User: The target is a phosphoribosyltransferase domain-containing protein from Balneolaceae: MMILLDSKHMHRTIKRMSYQILEEAGDSSVCLVGINSRGFALAGILKESLDEVMPNPADIYQFREKSDETILFRNPPSESQILVIVDDVIFSGETMFNCFQKIPELFLYQKICVTVLADRGHRKFPILAGIVGLHVPTKLNEHVELLLDGNKPGQLVLIKR

The starting design is a 63-residue minibinder: SKKEYLEKALKSVKKLVESGAIKFDASTDDIIKLLQGYFKRIAAKDNEPLDVTKEEVLEFINE

Backbone model:
Amino acid sequence: MMILLDSKHMHRTIKRMSYQILEEAGDSSVCLVGINSRGFALAGILKESLDEVMPNPADIYQFREKSDETILFRNPPSESQILVIVDDVIFSGETMFNCFQKIPELFLYQKICVTVLADRGHRKFPILAGIVGLHVPTKLNEHVELLLDGNKPGQLVLIKR
Amino acid sequence: SKKEYLEKALKSVKKLVESGAIKFDASTDDIIKLLQGYFKRIAAKDNEPLDVTKEEVLEFINE
């Protein structure tokens, strides 16, 4: 097991990613959708950073890949919002592709941004991540994992299997 | 109508491309899957449980 980002570098990386989201938003507000438990944890820290500097709090929701539940948005989509979909690691892009299909009326948002902490490359689906914490080209027997410290991002690690 | 639902679905796919969230050169098969998924969701929102075939989508995008 190799540490790709320790806790200190993780904090700096997430902070940088939040400023990239702020740049994409411009005058728009932000709607965050975190994928599963790890994506949601990352989205929570991004929301904390954004809320310190933006006039309106970012909305936050969770997409659960293994659930039939539709995301119930508290606010309707609008051109005054950007939608930011957050995951910890992207590889084939399948999970993100499925997420796109389950968010109603994506065309109503000003912009859709894909944000991931780690991009392993080797896409099987046509997903482009516009905001990336770390590019980690891996071999097939290698995995990248975000380790949580409680309910918050802790370390990013590479595991050979 | 199926045409109206397909037009809305296409707007969502175009938004993803314009945003840089999906590749401009995504395969036809991937685009069809996205359009079918959005079609079904948009129709269901209007309480119309409609589906659209791959052939219908191809005819629409090749117009």

Where do they meet?

Reply: The binder's first helix lies against target F100, L106, F107 and I112. The following loop pairs with the target backbone at P126 and L128, and the second helix covers target F97 and Q101. Every residue I mention numbered above 63 belongs to the target, the rest to the binder. All structures and outcomes here are a model's predictions, plausible but untested by experiment.

User: Binder S12 hydrogen-bonds to the backbone of target F107, and L16 packs against F100, L106 and I112. What does S12H+L16H do?

Reply: It is expected to hurt badly, and the model cannot place the binder with confidence. Histidine may be too bulky at 12 or too polar for the hydrophobic pocket around 16, but this variant cannot separate the two.

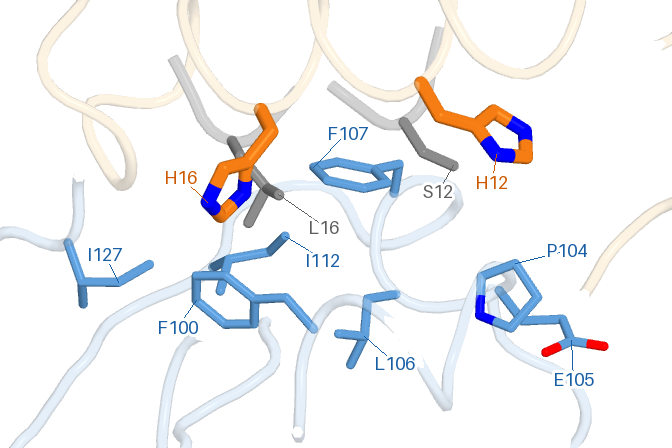
S12H+L16H near target F100, L106, F107 and I112, with old side chains gray, new ones orange and target residues blue. Each close-up shows one of several predicted models, with close polar atoms joined by dashes; the discussion ignores those that don't recur across predictions.

User: What about K23D+D30L? Both original residues touch target P126, and K23 also reaches L128.

Reply: The pair is a predicted gain and becomes the incumbent, the best design so far. D23 keeps the backbone hydrogen bond to P126, while L30 packs against F97, F125 and P126. Leucine probably suits that nonpolar patch better than a charged aspartate, though either mutation could be responsible.

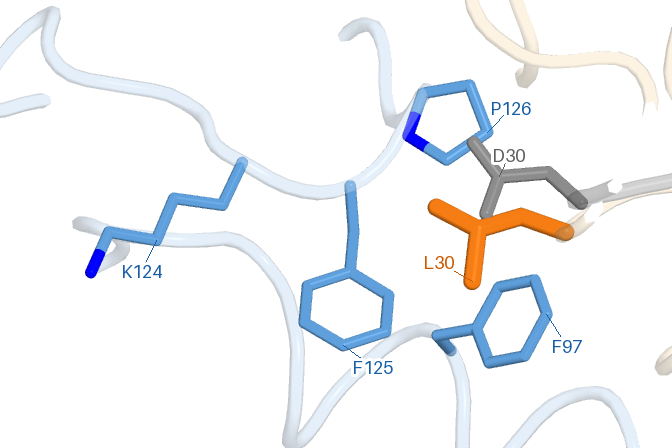
D30L beside target F97, F125 and P126.

User: I22 rests on target F100 and A26 on P126. Y38 contacts F100, Q101 and P104, with a hydrogen bond to the F100 backbone. How does I22P+A26P+Y38L fare?

Reply: The prediction is a large loss. P22 leaves F100, P26 stays on P126, and L38 touches Q101 and P104 without the hydrogen bond. The rigid prolines may distort the loop, but the blame cannot be assigned from this variant alone.

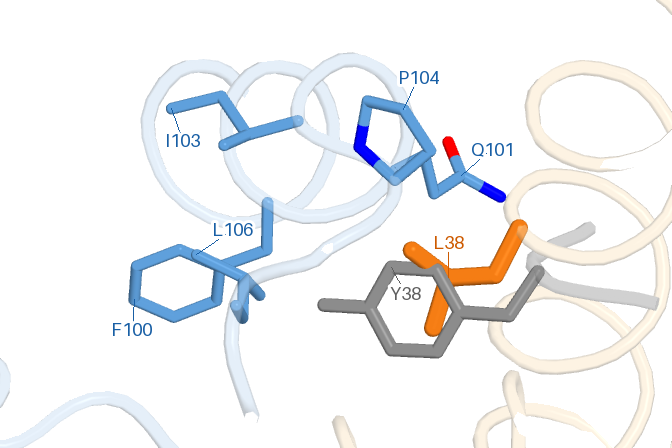
Y38L beside target F100, Q101 and P104.

User: And L34S, where the leucine packs against target F97, F100 and Q101?

Reply: That is expected to hurt. Serine reaches only F97, and S12 loses its hydrogen bond to F107. A small polar side chain likely leaves this aromatic surface poorly covered.

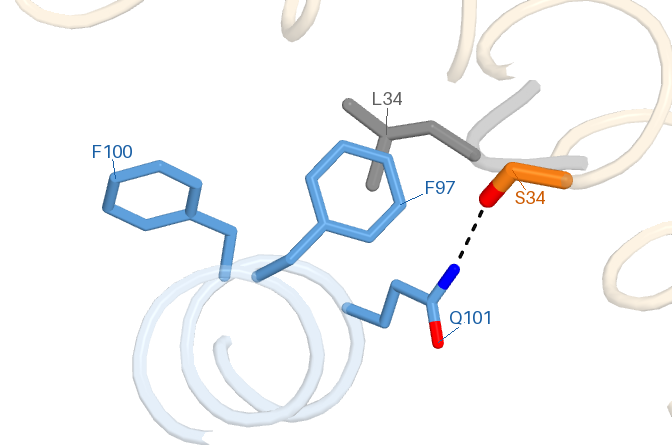
L34S facing target F97, F100 and Q101.

User: D23 pairs with the backbone of target P126 and touches L128. What happens with D23L?

Reply: A predicted loss. Leucine keeps both interactions, so the contacts do not explain it. Perhaps this loop position is exposed enough to prefer a polar residue.

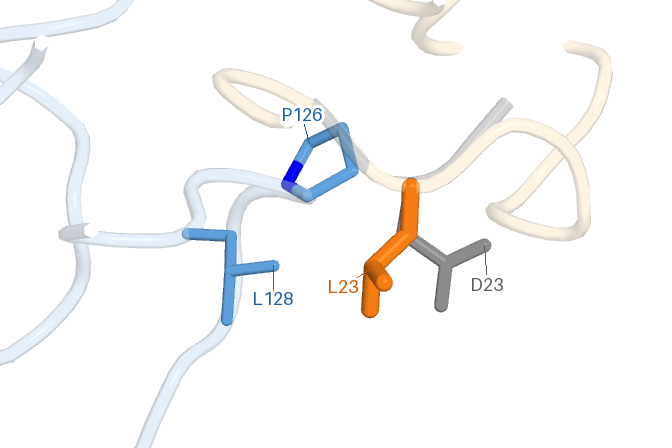
D23L next to target P126 and L128.

User: In the incumbent, S12 hydrogen-bonds to the backbone of target P104, L106 and F107. What does S12G change?

Reply: Removing the side chain is expected to hurt. Glycine only grazes F107, and the hydrogen bonds disappear. The serine hydroxyl seems to anchor this target loop, and glycine may also loosen the binder's helix.

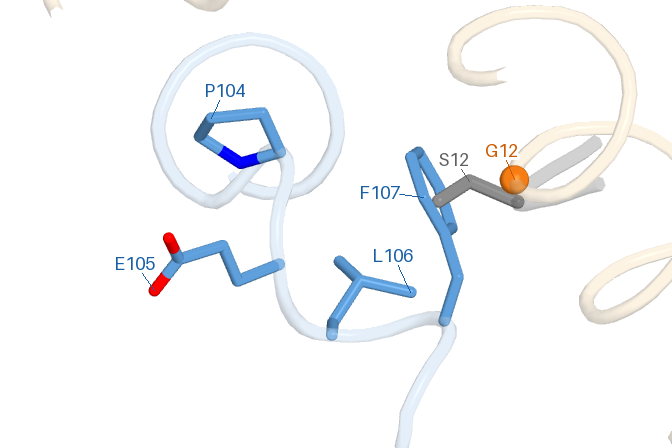
S12G by target P104, L106 and F107.

User: What about Y38L alone, replacing the tyrosine that contacts target F100, Q101 and P104?

Reply: This time it is a predicted gain, and the variant becomes the incumbent. L38 packs only on Q101, while binder K33 picks up F97. The tyrosine's hydrogen bond appears dispensable, and a smaller side chain may let the helix settle more comfortably. This also points to the prolines, one or both, as the earlier problem.

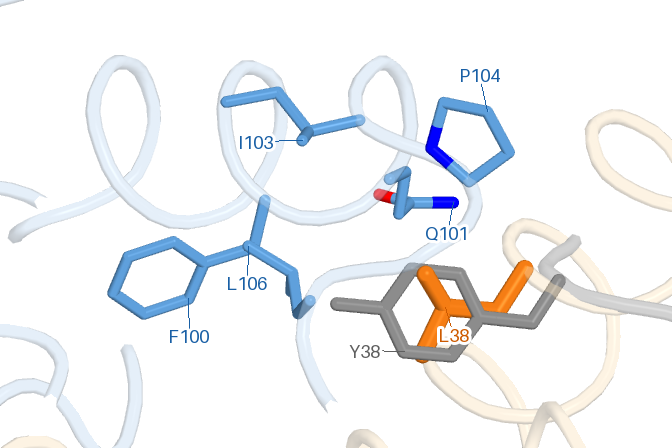
Y38L near target F100, Q101 and P104.

User: A21 makes a backbone hydrogen bond with target L128. How does A21L compare?

Reply: It is expected to hurt. Leucine keeps that bond and reaches F100, I112, C113 and V114, but I22 comes off F100 and D23 off L128. The added bulk probably displaces its loop neighbors, outweighing the new packing.

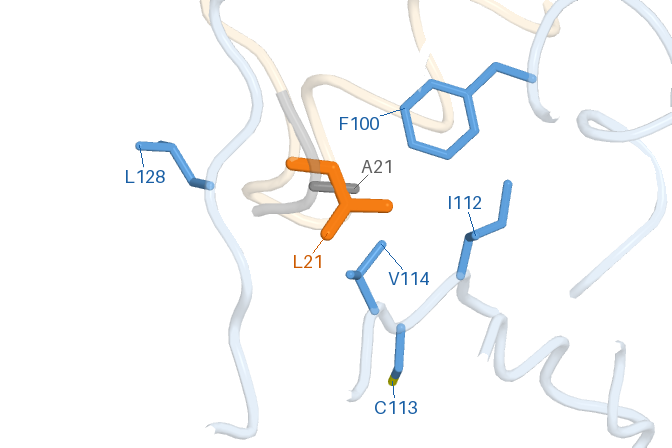
A21L among target F100, I112, V114 and L128.

User: L38 touches target Q101. R41 hydrogen-bonds to T70 and packs on P104 and the like-charged K102. What of L38N+R41Q?

Reply: The prediction is essentially unchanged, so the incumbent stays. N38 hydrogen-bonds to the F100 backbone, and Q41 keeps its packing while shedding both the T70 bond and the charge repulsion. These changes may offset each other.

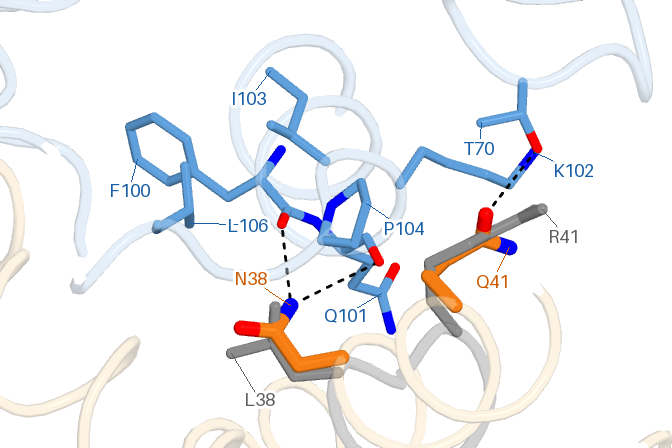
L38N+R41Q near target T70, F100, K102 and P104.

User: S12 now bonds to the backbone of target L106 and F107. What does S12K do?

Reply: It brings a large predicted loss. Lysine lies against P104 and F107 without those bonds, and binder K8 and K11 slip off F107. Together with the glycine result, this suggests the spot needs a short hydrogen-bonding side chain.

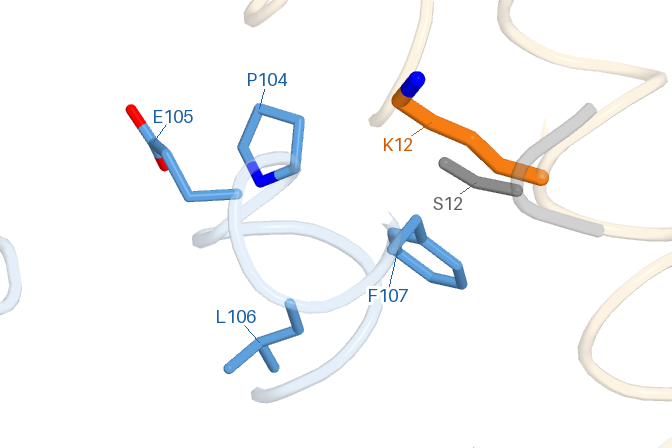
S12K against target P104, L106 and F107.

User: S19 hydrogen-bonds to the backbone of target I112, L38 touches Q101, and K45 forms a salt bridge with E105. How about S19V+L38T+K45Y?

Reply: Together they are expected to hurt a great deal. V19 touches I112 but has no hydroxyl to bond with, T38 hardly meets the target, and Y45 trades the salt bridge for packing on T70 and P104. Losing those polar anchors is a plausible cause, though no mutation is isolated.

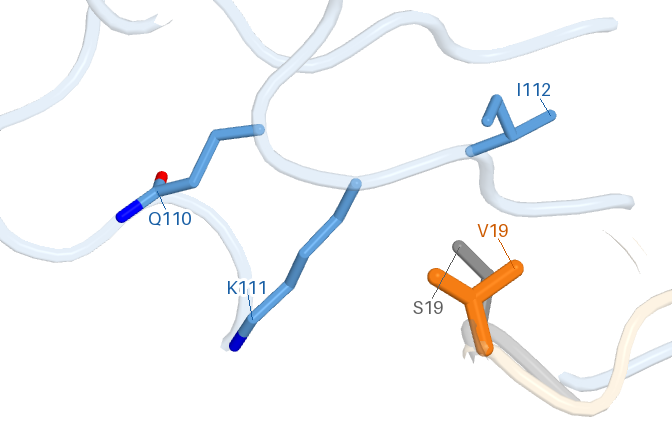
S19V beside target Q110, K111 and I112.

User: And I22L, at the isoleucine resting on target F100?

Reply: No real change is predicted, and I22 stays. Leucine shifts to P126, while binder L34 picks up F100. A similar hydrophobic side chain seems to be accommodated by a small rearrangement.

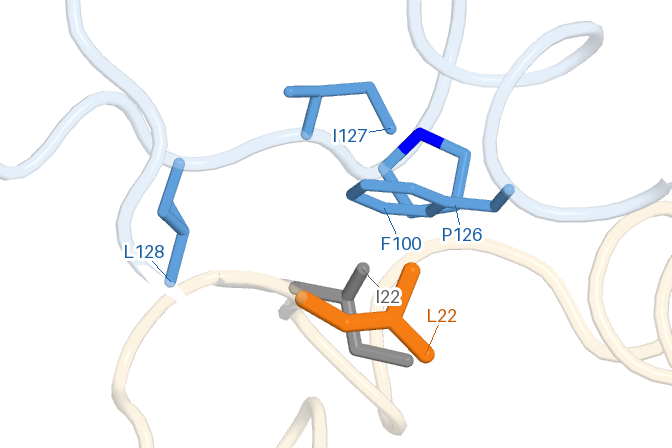
I22L near target F100 and P126.

User: K8 lies on target F107, L38 on Q101, and R41 contacts T70, K102 and P104. What does K8E+L38I+R41Q give?

Reply: A predicted gain, and all three mutations pass into the new incumbent. E8 still packs on F107 despite sitting near the like-charged E105, I38 only brushes F100 and Q101, and Q41 retains P104. Removing the positive charge beside K102 may contribute, but R41Q brought no net gain alongside L38N, and the contacts offer no clear explanation.

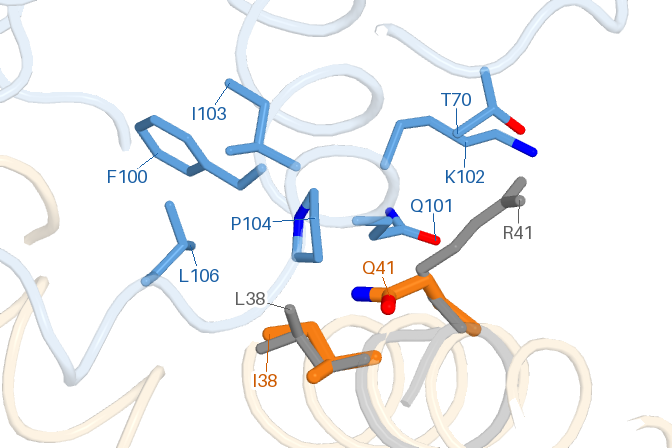
L38I+R41Q near target F100, Q101, K102 and P104.

User: K11 touches target F107, D23 contacts P126 and L128, and L30 covers F97, F125 and P126. What about K11R+D23N+L30H?

Reply: The variant is predicted to be about level with the incumbent, which stays. All three keep their partners, and H30 adds a hydrogen bond to the K124 backbone. Its ring can apparently cover the patch much as leucine does.

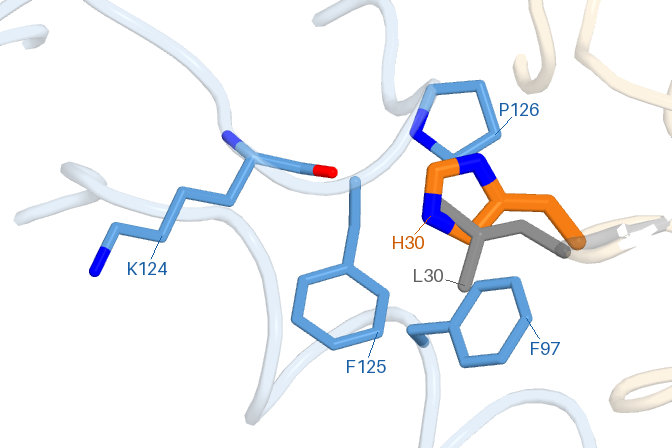
L30H beside target F97, K124, F125 and P126.

User: E63, at the binder's C-terminus, has no lasting contact with the target. Does E63Q matter?

Reply: It is expected to make no appreciable difference and is not kept. Glutamine also stays clear of the target, which probably explains why.

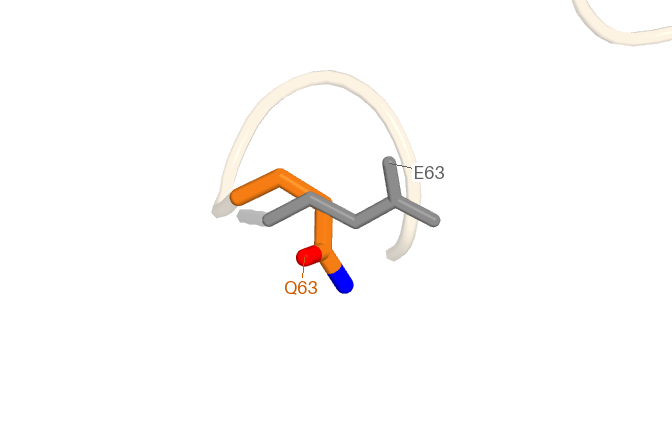
E63Q, with no target residue close enough to be drawn.

User: K11 touches target F107. K15 packs on F107 and I112 and bonds to the Y109 backbone, and L34 contacts F97 and Q101. How does K11S+K15R+L34H do?

Reply: The predicted loss is large. S11 stays on F107, R15 adds a salt bridge with E79, and H34 contacts F97, F100 and Q101. Yet S12 loses its hydrogen bonds and L30 leaves F97. The new residues may shift the binder off these anchors, though none can be singled out.

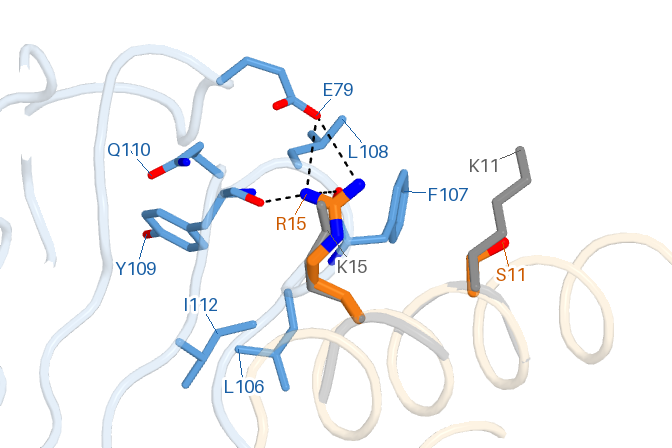
K11S+K15R near target E79, F107, Y109 and I112.

User: What does I22K do to the position that packs on target F100?

Reply: It is expected to hurt severely, leaving no reliable binding pose. Since leucine is tolerated here, the likely trouble is a charge pushed into a hydrophobic space.

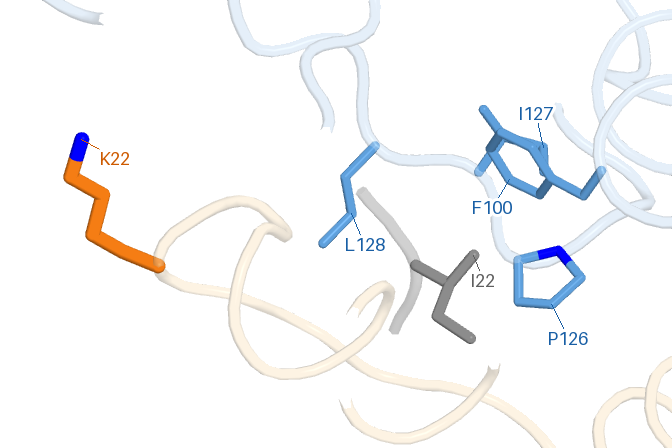
I22K laid onto the earlier design's pose, near target F100, P126, I127 and L128.

User: And E18D? E18 sits in the first helix without steadily touching the target.

Reply: The prediction barely moves, so E18 remains. Aspartate keeps the charge and likewise makes no stable contact, leaving the target little to notice.

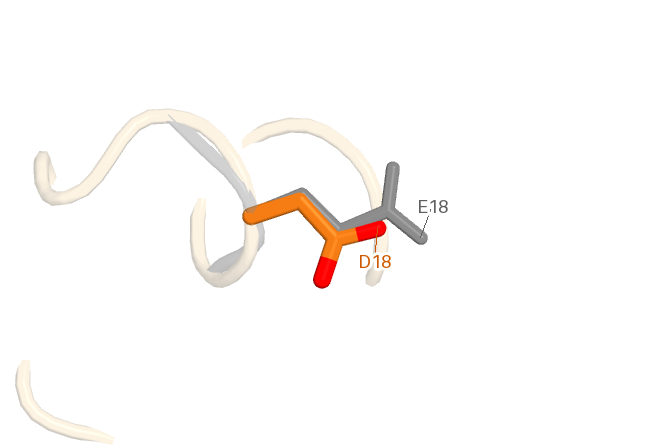
E18D, with no target residue near enough to be shown.

User: Which design comes out best overall?

Reply: The one carrying K8E+K23D+D30L+Y38I+R41Q, a large predicted gain over the start, with a confidently modelled interface: SKKEYLEEALKSVKKLVESGAIDFDASTDLIIKLLQGIFKQIAAKDNEPLDVTKEEVLEFINE

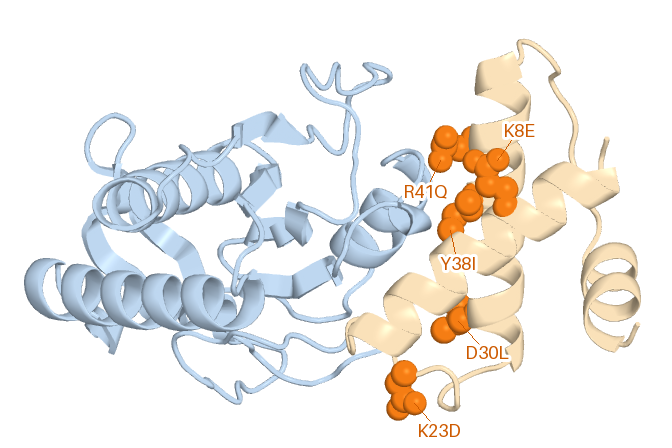
The whole final complex, with the target pale blue, the binder pale orange and side chains that differ from the start as orange spheres.

User: So what does this target want from a binder?

Reply: The predictions favor hydrophobic cover held in place by hydrogen bonds to the target's backbone. Binder L34 belongs against target F97 and Q101, and isoleucine or leucine at 22 near F100 and P126. L16 against F100, L106 and I112, and leucine or histidine at 30 over F97, F125 and P126, also appear to carry the interface, though neither position is tested alone.

Among the polar anchors, the clearest preference is serine at 12, bonding to target L106 and F107. The best design also keeps K15 bonded to Y109, S19 to I112 and K45 paired with E105. Its loop pairs with target L128 and P126, favoring a small residue at 21 and a polar one at 23. At 38, a medium aliphatic side chain is preferred to tyrosine, while 18 and 63 tolerate conservative changes.

The predictions argue against glycine or bulk at 12, leucine at 21 or 23, lysine at 22, serine at 34 and, less certainly, prolines in the loop. Extra contacts are not expected to help when they cost the binder its existing ones.